Shaping an antibody interface against RsfS

The surface covered by this antibody Fv on the bacterial ribosomal silencing factor RsfS was a patch of strands and helices, rich in aromatic side chains and bordered by charged ones. All structures and effects on binding were computed, not measured.

Target: MTPMEKARLCLATILERKAVDPVLLHVEGLTTVADYFLITGGNSTRQVQAISRHLQRTLKDKGVKAYGVEGEQEGRWVLLDYGEVVIHVFYQPVREFYDLEGLWVEAPEVSLET

Starting Fv: VH: QVQLQESGPGLVKPSETLSLTCTVSGFSRTSFMAHWVRQAPGKGLEWLGVILPYEVAKYNTPFTSRLTISVDTSKNQFSLKLSSVTAADTAVYYCARGTLDFSFHWGQGTLVTVSS VL: EIVLTQSPDFQSVTPKEKVTITCRASQSVSDFLHWYQQKPDQSPKLLIKHASTLESGIPSRFSGSGSGTDFTLTINSLEAEDAATYYCQQYKKLPLTFGQGTKLEIK

In silico complex, binder last:
Amino acid sequence: MTPMEKARLCLATILERKAVDPVLLHVEGLTTVADYFLITGGNSTRQVQAISRHLQRTLKDKGVKAYGVEGEQEGRWVLLDYGEVVIHVFYQPVREFYDLEGLWVEAPEVSLET
Amino acid sequence: QVQLQESGPGLVKPSETLSLTCTVSGFSRTSFMAHWVRQAPGKGLEWLGVILPYEVAKYNTPFTSRLTISVDTSKNQFSLKLSSVTAADTAVYYCARGTLDFSFHWGQGTLVTVSS
Amino acid sequence: EIVLTQSPDFQSVTPKEKVTITCRASQSVSDFLHWYQQKPDQSPKLLIKHASTLESGIPSRFSGSGSGTDFTLTINSLEAEDAATYYCQQYKKLPLTFGQGTKLEIK
């Protein structure tokens, strides 16, 4: 599975749980952490947890396991590390004060076409 | 906690720059979050700032002109520089590993005295 | 900036009594509030996350409650080792802020 294919799978999967305002950033060459950042949110900590659990189940069923998952128990800022793709799922108030997208203004946004 | 260690000079002269380093083991490749907090003798806790993931620093308002927080992820180190210090900057300085919920897991702290 | 005001500033307490400490926020922080314990000459230690979630390894005599602007830390049967200063911390907004502290001493 290519990094882009993995990123698109993640995007489609989070939308099945009504992820809020998803943004997919191509960050290859701007950081060594990943090729893509997928940034989204939920309107409640329970929704954030549901997005995270659904993502992990869906990717596991396709043979893709996370290198790490942080913050899922609290559901306020969940970070899912899939190597080439890193997903951030925020409870929306936390997203507002961090403004992760604003750090990567030079990163191309990937089209969210379905 | 044993995995957090502050280091730096215990005495700094007025008007000079206070420099501290904190070494933290076990940082993940994607989350380097750490805070600096200080406590003047007999006083409460004062948050100075944070390094968020991707090396983003955020500072408490009174310190924005004097404070620099930085990180070297290859050495698992983060640093504080506070310029133009006065006696009011005498405190125990703590580094703290942050979690994504902004709770703190504190180092042992180091006393810095600002005196002539 | 969100100001946290704790009450009382100081309390002299007897072992085995129930002790209540309050934290009031100047504006709503929902449940974005943590509690720390600081024993003399030690660094602070996390007790309660998210207003009411007990941190792993913390005795069950500690509990937290509240939401919005009014929060309470309770020690249901005080032990001598609980003599310390207690701080609330909000994380709803930057800058992160702490209450001024509540010092408990043993009678």

Numbering is sequential along each chain, and residues without a heavy-chain or light-chain label belong to the target. At the start, the heavy chain covered Trp77, Tyr98 and Leu103 and reached Glu70 and Asp81. The light chain met Glu74, Arg76 and Val94, and both chains touched Phe97. Each candidate was compared with the baseline, the best design so far.

The first candidate, heavy-chain Met33Leu + Phe102Trp with light-chain Tyr91Trp, scored below the starting design. The leucine still touched Trp77, but the heavy-chain tryptophan did not. The light-chain tryptophan reached Val94 yet, lacking tyrosine's hydroxyl, lost the hydrogen bond to Arg76.

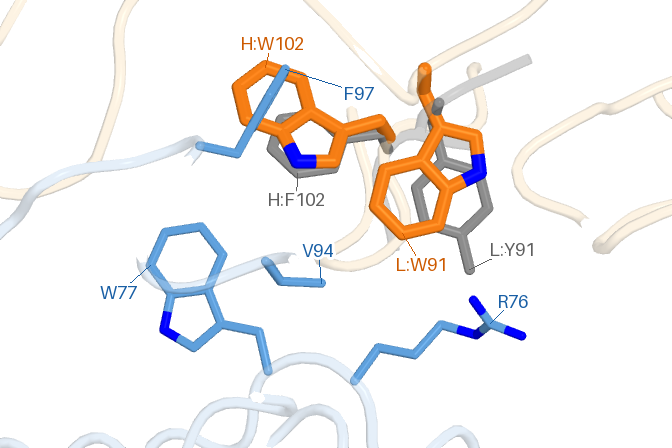
Light-chain Tyr91Trp and heavy-chain Phe102Trp (old side chains gray, new orange) near target Arg76, Trp77 and Phe97 (blue). In every panel, a dashed line is a polar contact in that particular model; the discussion ignores those that don't recur across predictions.

Heavy-chain Leu52Arg + Val56Pro with light-chain Leu94Ser was predicted to improve binding greatly and became the baseline. The arginine lay against Trp77 instead of Tyr98, the proline met Trp104 instead of Leu103, and the serine stayed on Phe97. Heavy-chain Glu55 gained a hydrogen bond to Tyr98 as heavy-chain Pro53 lost its own. Arginine can stack on aromatic rings and proline restricts the backbone, so CDR-H2 may have settled into a better fit.

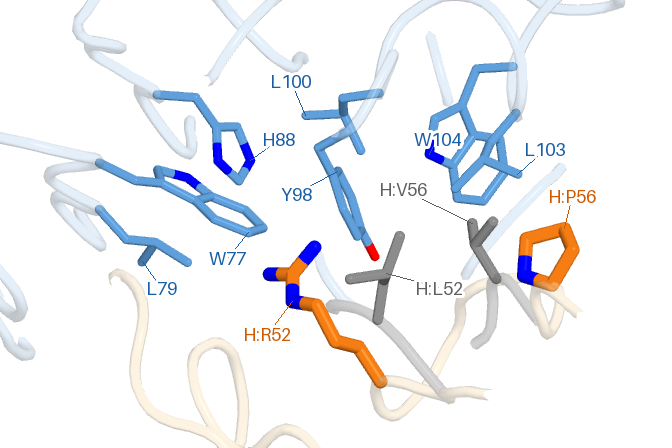
Heavy-chain Leu52Arg + Val56Pro near Trp77, Tyr98 and Trp104, with the old binder overlaid on the new pose.

With heavy-chain Phe102Pro + light-chain Phe32Tyr, predicted binding was sharply reduced. Proline kept Phe97 but lost Trp77 and Tyr98, probably being too small to span these rings. The tyrosine traded Val94 for Arg76.

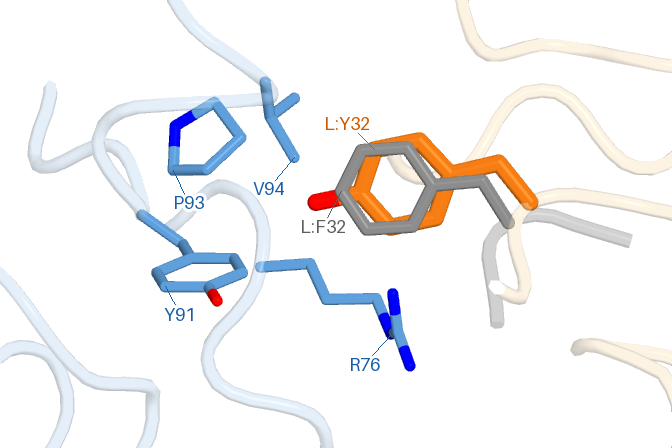
Light-chain Phe32Tyr near target Arg76, Tyr91, Pro93 and Val94.

Heavy-chain Ala34Val + Arg52Leu + Pro56Ala scored far below the baseline. The valine made no steady contact, while the leucine and alanine touched Tyr98 and Leu103 in place of Trp77 and Trp104. Heavy-chain Glu55 also lost its Tyr98 hydrogen bond. This near reversal suggested that CDR-H2 had driven the earlier gain.

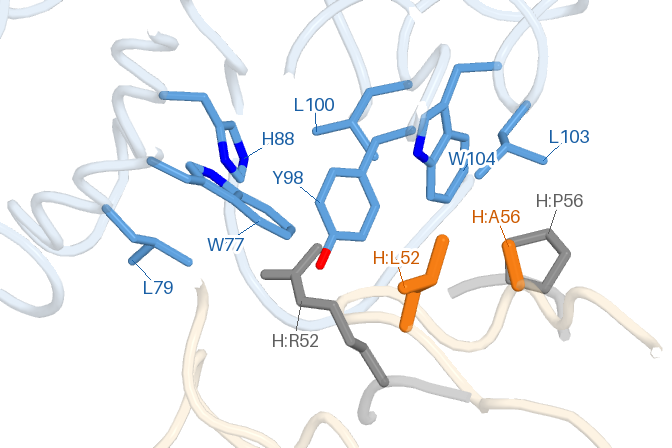
Heavy-chain Arg52Leu + Pro56Ala among Trp77, Tyr98, Leu103 and Trp104.

Heavy-chain Leu100Thr + light-chain Leu96Tyr was predicted to destabilize the complex strongly. Threonine retained Glu70 and Trp77 and even hydrogen-bonded to the latter's backbone. The tyrosine remained on Phe97, but light-chain Ser94 lost that contact. Crowding or a buried hydroxyl might have been costly, though the contacts left the cause unclear.

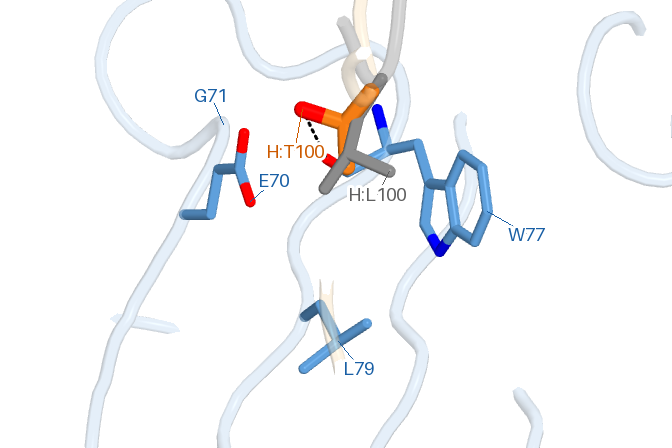
Heavy-chain Leu100Thr beside Glu70 and Trp77.

Predicted binding fell steeply with heavy-chain Thr30Asp + Pro56Asp + Asp101Ser. The first aspartate sat close to Asp81, where like charges probably repelled, and the second gave up Trp104 and only grazed Leu103. The serine escaped the negative Glu74 but lost Arg76, and heavy-chain Arg52 left Trp77.

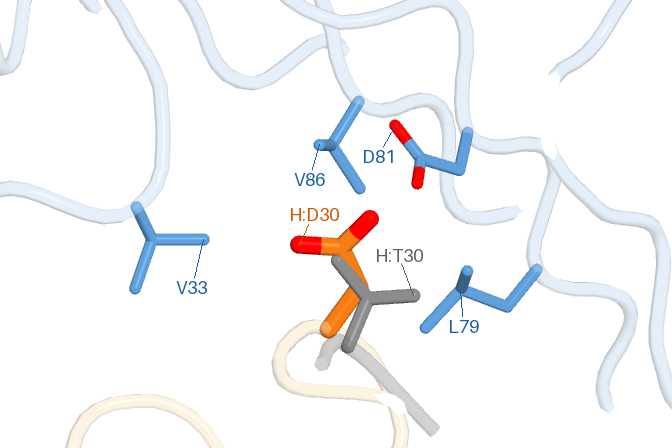
Heavy-chain Thr30Asp near Leu79 and Asp81.

Heavy-chain Ala34Val + light-chain Lys92Arg scored above the baseline, and both mutations were carried forward. Neither alanine nor valine steadily touched the target. The lysine had brushed Phe97, and the arginine also brushed Pro93 and Glu96. Attraction to that glutamate was plausible, but such faint contacts did not explain the gain.

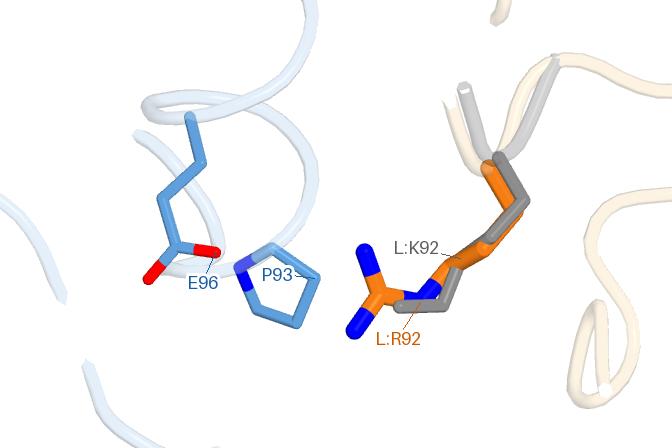
Light-chain Lys92Arg beside Pro93 and Glu96.

Heavy-chain Glu55Arg with light-chain Phe32Leu + His50Gln was predicted to impair binding severely. The binder could not be placed reliably, leaving its new contacts unknown. The glutamate had hydrogen-bonded to Tyr98 and nestled against Leu103 and Trp104, a site perhaps unsuited to a longer, positive side chain. The phenylalanine had covered Val94, and the histidine Glu74 and Arg76.

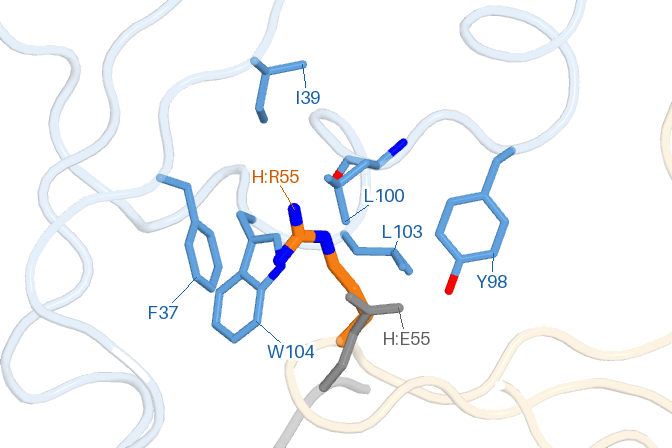
Heavy-chain Glu55Arg, overlaid on the baseline pose, near Tyr98, Leu103 and Trp104.

Heavy-chain Thr30Leu + Ala57Ile with light-chain Tyr91Leu scored far below the baseline. The heavy-chain leucine added Val33 and Val86, while isoleucine, like alanine, merely skimmed Leu103. The light-chain leucine lost the Arg76 hydrogen bond and most of the packing against Phe97, which may have outweighed the added nonpolar contact.

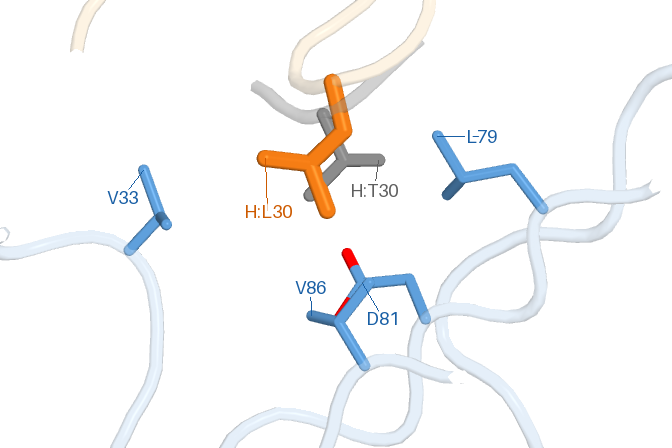
Heavy-chain Thr30Leu among Val33, Leu79, Asp81 and Val86.

For heavy-chain Tyr54Val + light-chain Lys49Glu, predicted binding was reduced. Valine kept Val33, but the backbone hydrogen bond to Thr31 disappeared. The charge reversal removed the salt bridge to Glu74, and Arg76 switched its salt bridge from light-chain Asp31 to heavy-chain Asp101.

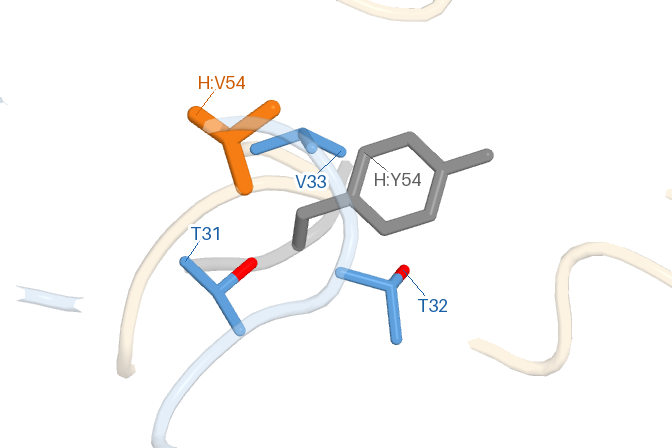
Heavy-chain Tyr54Val beside target Thr31, Thr32 and Val33.

Light-chain Asp31Trp + Ser94Val was predicted to destabilize the complex greatly, and no dependable pose emerged. The aspartate had paired with Arg76 and the serine had touched Phe97. Replacing a salt-bridging group with a bulky neutral ring was one possible cause.

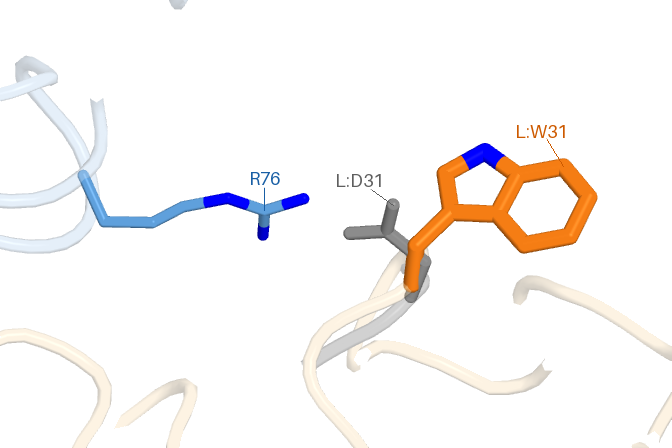
Light-chain Asp31Trp near Arg76, overlaid on the baseline pose.

Heavy-chain Pro56Val + Leu100Asp with light-chain Phe32Asp scored far below the baseline, with its position on the target uncertain. The proline had rested on Trp104, the leucine on Glu70 and Trp77, and the phenylalanine on target Tyr91, Pro93 and Val94. Aspartates would probably be costly to bury there, especially beside Glu70.

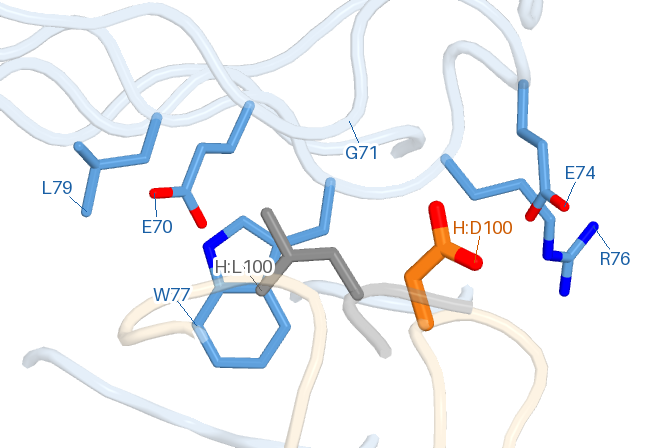
Heavy-chain Leu100Asp near Glu70, Glu74 and Trp77.

Heavy-chain Arg29Ile + Phe102Val markedly reduced predicted binding. Isoleucine lost the arginine's salt bridge to Asp81 and hydrogen bond to the Val33 backbone. Valine, like the earlier proline, kept Phe97 but lost Trp77 and Tyr98, again suggesting that phenylalanine suited this cluster.

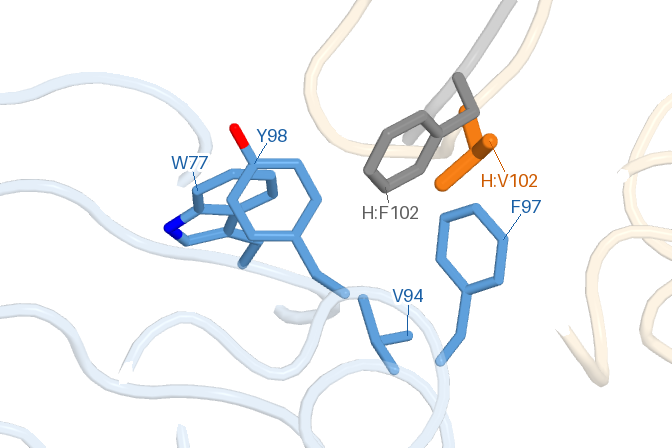
Heavy-chain Phe102Val among Trp77, Phe97 and Tyr98.

Heavy-chain Glu55Asp + Pro56Ala with light-chain Phe32Leu left predicted binding essentially unchanged, so the baseline stayed. The shorter aspartate lost steady contact, alanine traded Trp104 for Leu103, and heavy-chain Arg29 lost its polar bonds. Leucine, however, kept the phenylalanine's partners, while heavy-chain Phe102 and light-chain Tyr91 gained Val94. Gains and losses may have cancelled.

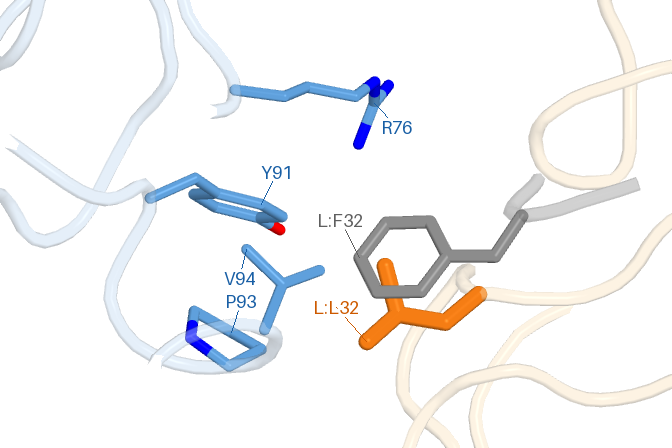
Light-chain Phe32Leu beside target Tyr91, Pro93 and Val94.

Heavy-chain Arg29Phe + Asp101His with light-chain Arg92Phe was predicted to impair binding substantially. The heavy-chain phenylalanine lost Val33 and Asp81, while the light-chain one settled on Pro93. Histidine removed a negative charge near Glu74 and touched it, but light-chain Lys49 lost its salt bridge there. The new packing apparently did not repay the lost charge pairs.

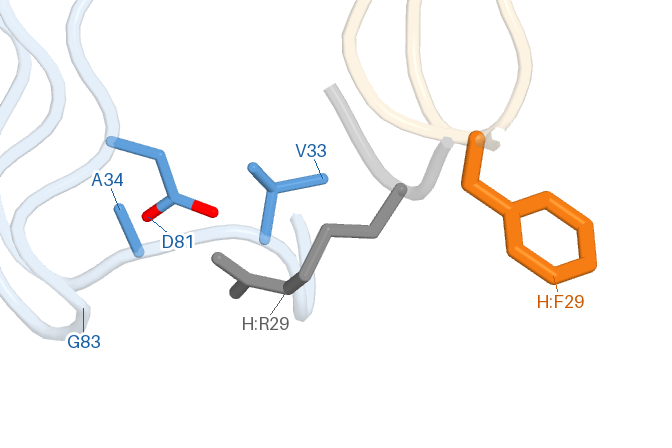
Heavy-chain Arg29Phe near Val33 and Asp81.

Heavy-chain Lys58Leu with light-chain Ser30Leu + Phe32Leu was predicted to stabilize the complex and became the baseline. Heavy-chain Leu58 stayed against Tyr98 without the lysine's hydrogen bond. Light-chain Leu30 reached target Tyr91 and Pro93, where serine had made no steady contact. Light-chain Leu32 gave up Pro93, and heavy-chain Phe102 and light-chain Tyr91 again gained Val94. Together the light-chain leucines probably covered this nonpolar patch better.

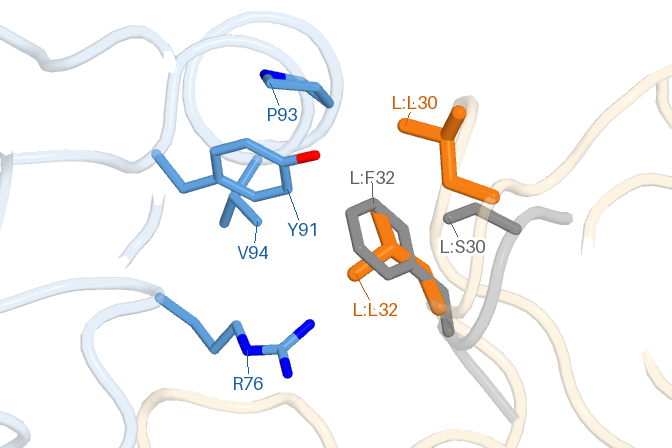
Light-chain Ser30Leu + Phe32Leu near target Tyr91, Pro93 and Val94.

Heavy-chain Glu55Asp + Leu58Lys with light-chain Leu32Phe scored below that baseline. Aspartate kept the hydrogen bonds to Tyr98 and Trp104 but lost packing against Tyr98 and Leu103. Lysine regained its hydrogen bond to the Tyr98 backbone. Phenylalanine recovered Pro93 but perhaps crowded heavy-chain Phe102 and light-chain Tyr91, which both lost Val94.

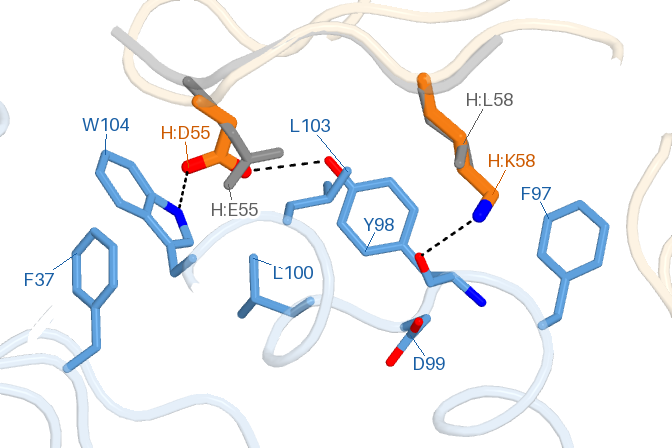
Heavy-chain Glu55Asp + Leu58Lys near Tyr98, Leu103 and Trp104.

The best design carried heavy-chain Ala34Val + Leu52Arg + Val56Pro + Lys58Leu and light-chain Ser30Leu + Phe32Leu + Lys92Arg + Leu94Ser. It scored far above the start, with a confidently predicted interface.

Final Fv: VH: QVQLQESGPGLVKPSETLSLTCTVSGFSRTSFMVHWVRQAPGKGLEWLGVIRPYEPALYNTPFTSRLTISVDTSKNQFSLKLSSVTAADTAVYYCARGTLDFSFHWGQGTLVTVSS VL: EIVLTQSPDFQSVTPKEKVTITCRASQSVLDLLHWYQQKPDQSPKLLIKHASTLESGIPSRFSGSGSGTDFTLTINSLEAEDAATYYCQQYRKSPLTFGQGTKLEIK

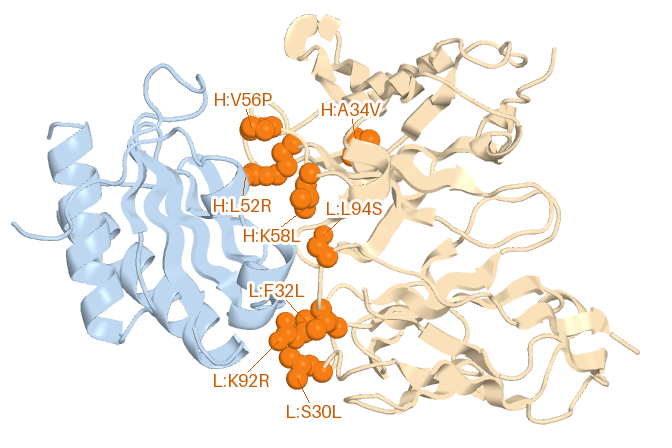
The final complex, with the target pale blue, the binder pale orange and mutated side chains as orange spheres.

Overall, the predictions favored close coverage of the target's aromatic residues: heavy-chain Phe102 across Trp77, Phe97 and Tyr98, heavy-chain Leu100 and Arg52 on Trp77, heavy-chain Pro56 on Trp104, and heavy-chain Glu55 hydrogen-bonding to Tyr98 and Trp104. Alongside, they favored light-chain Tyr91 and medium-sized nonpolar side chains at light-chain positions 30 and 32.

Around the rim they favored complementary charges, pairing heavy-chain Arg29 with Asp81, and light-chain Asp31, Lys49 and Arg92 with target Arg76, Glu74 and Glu96, respectively. Candidates that resized heavy-chain Phe102, put new acids beside target acids, or replaced salt-bridging residues with hydrophobic ones were disfavored. Because mutations always came in groups, each single-position preference remained an inference.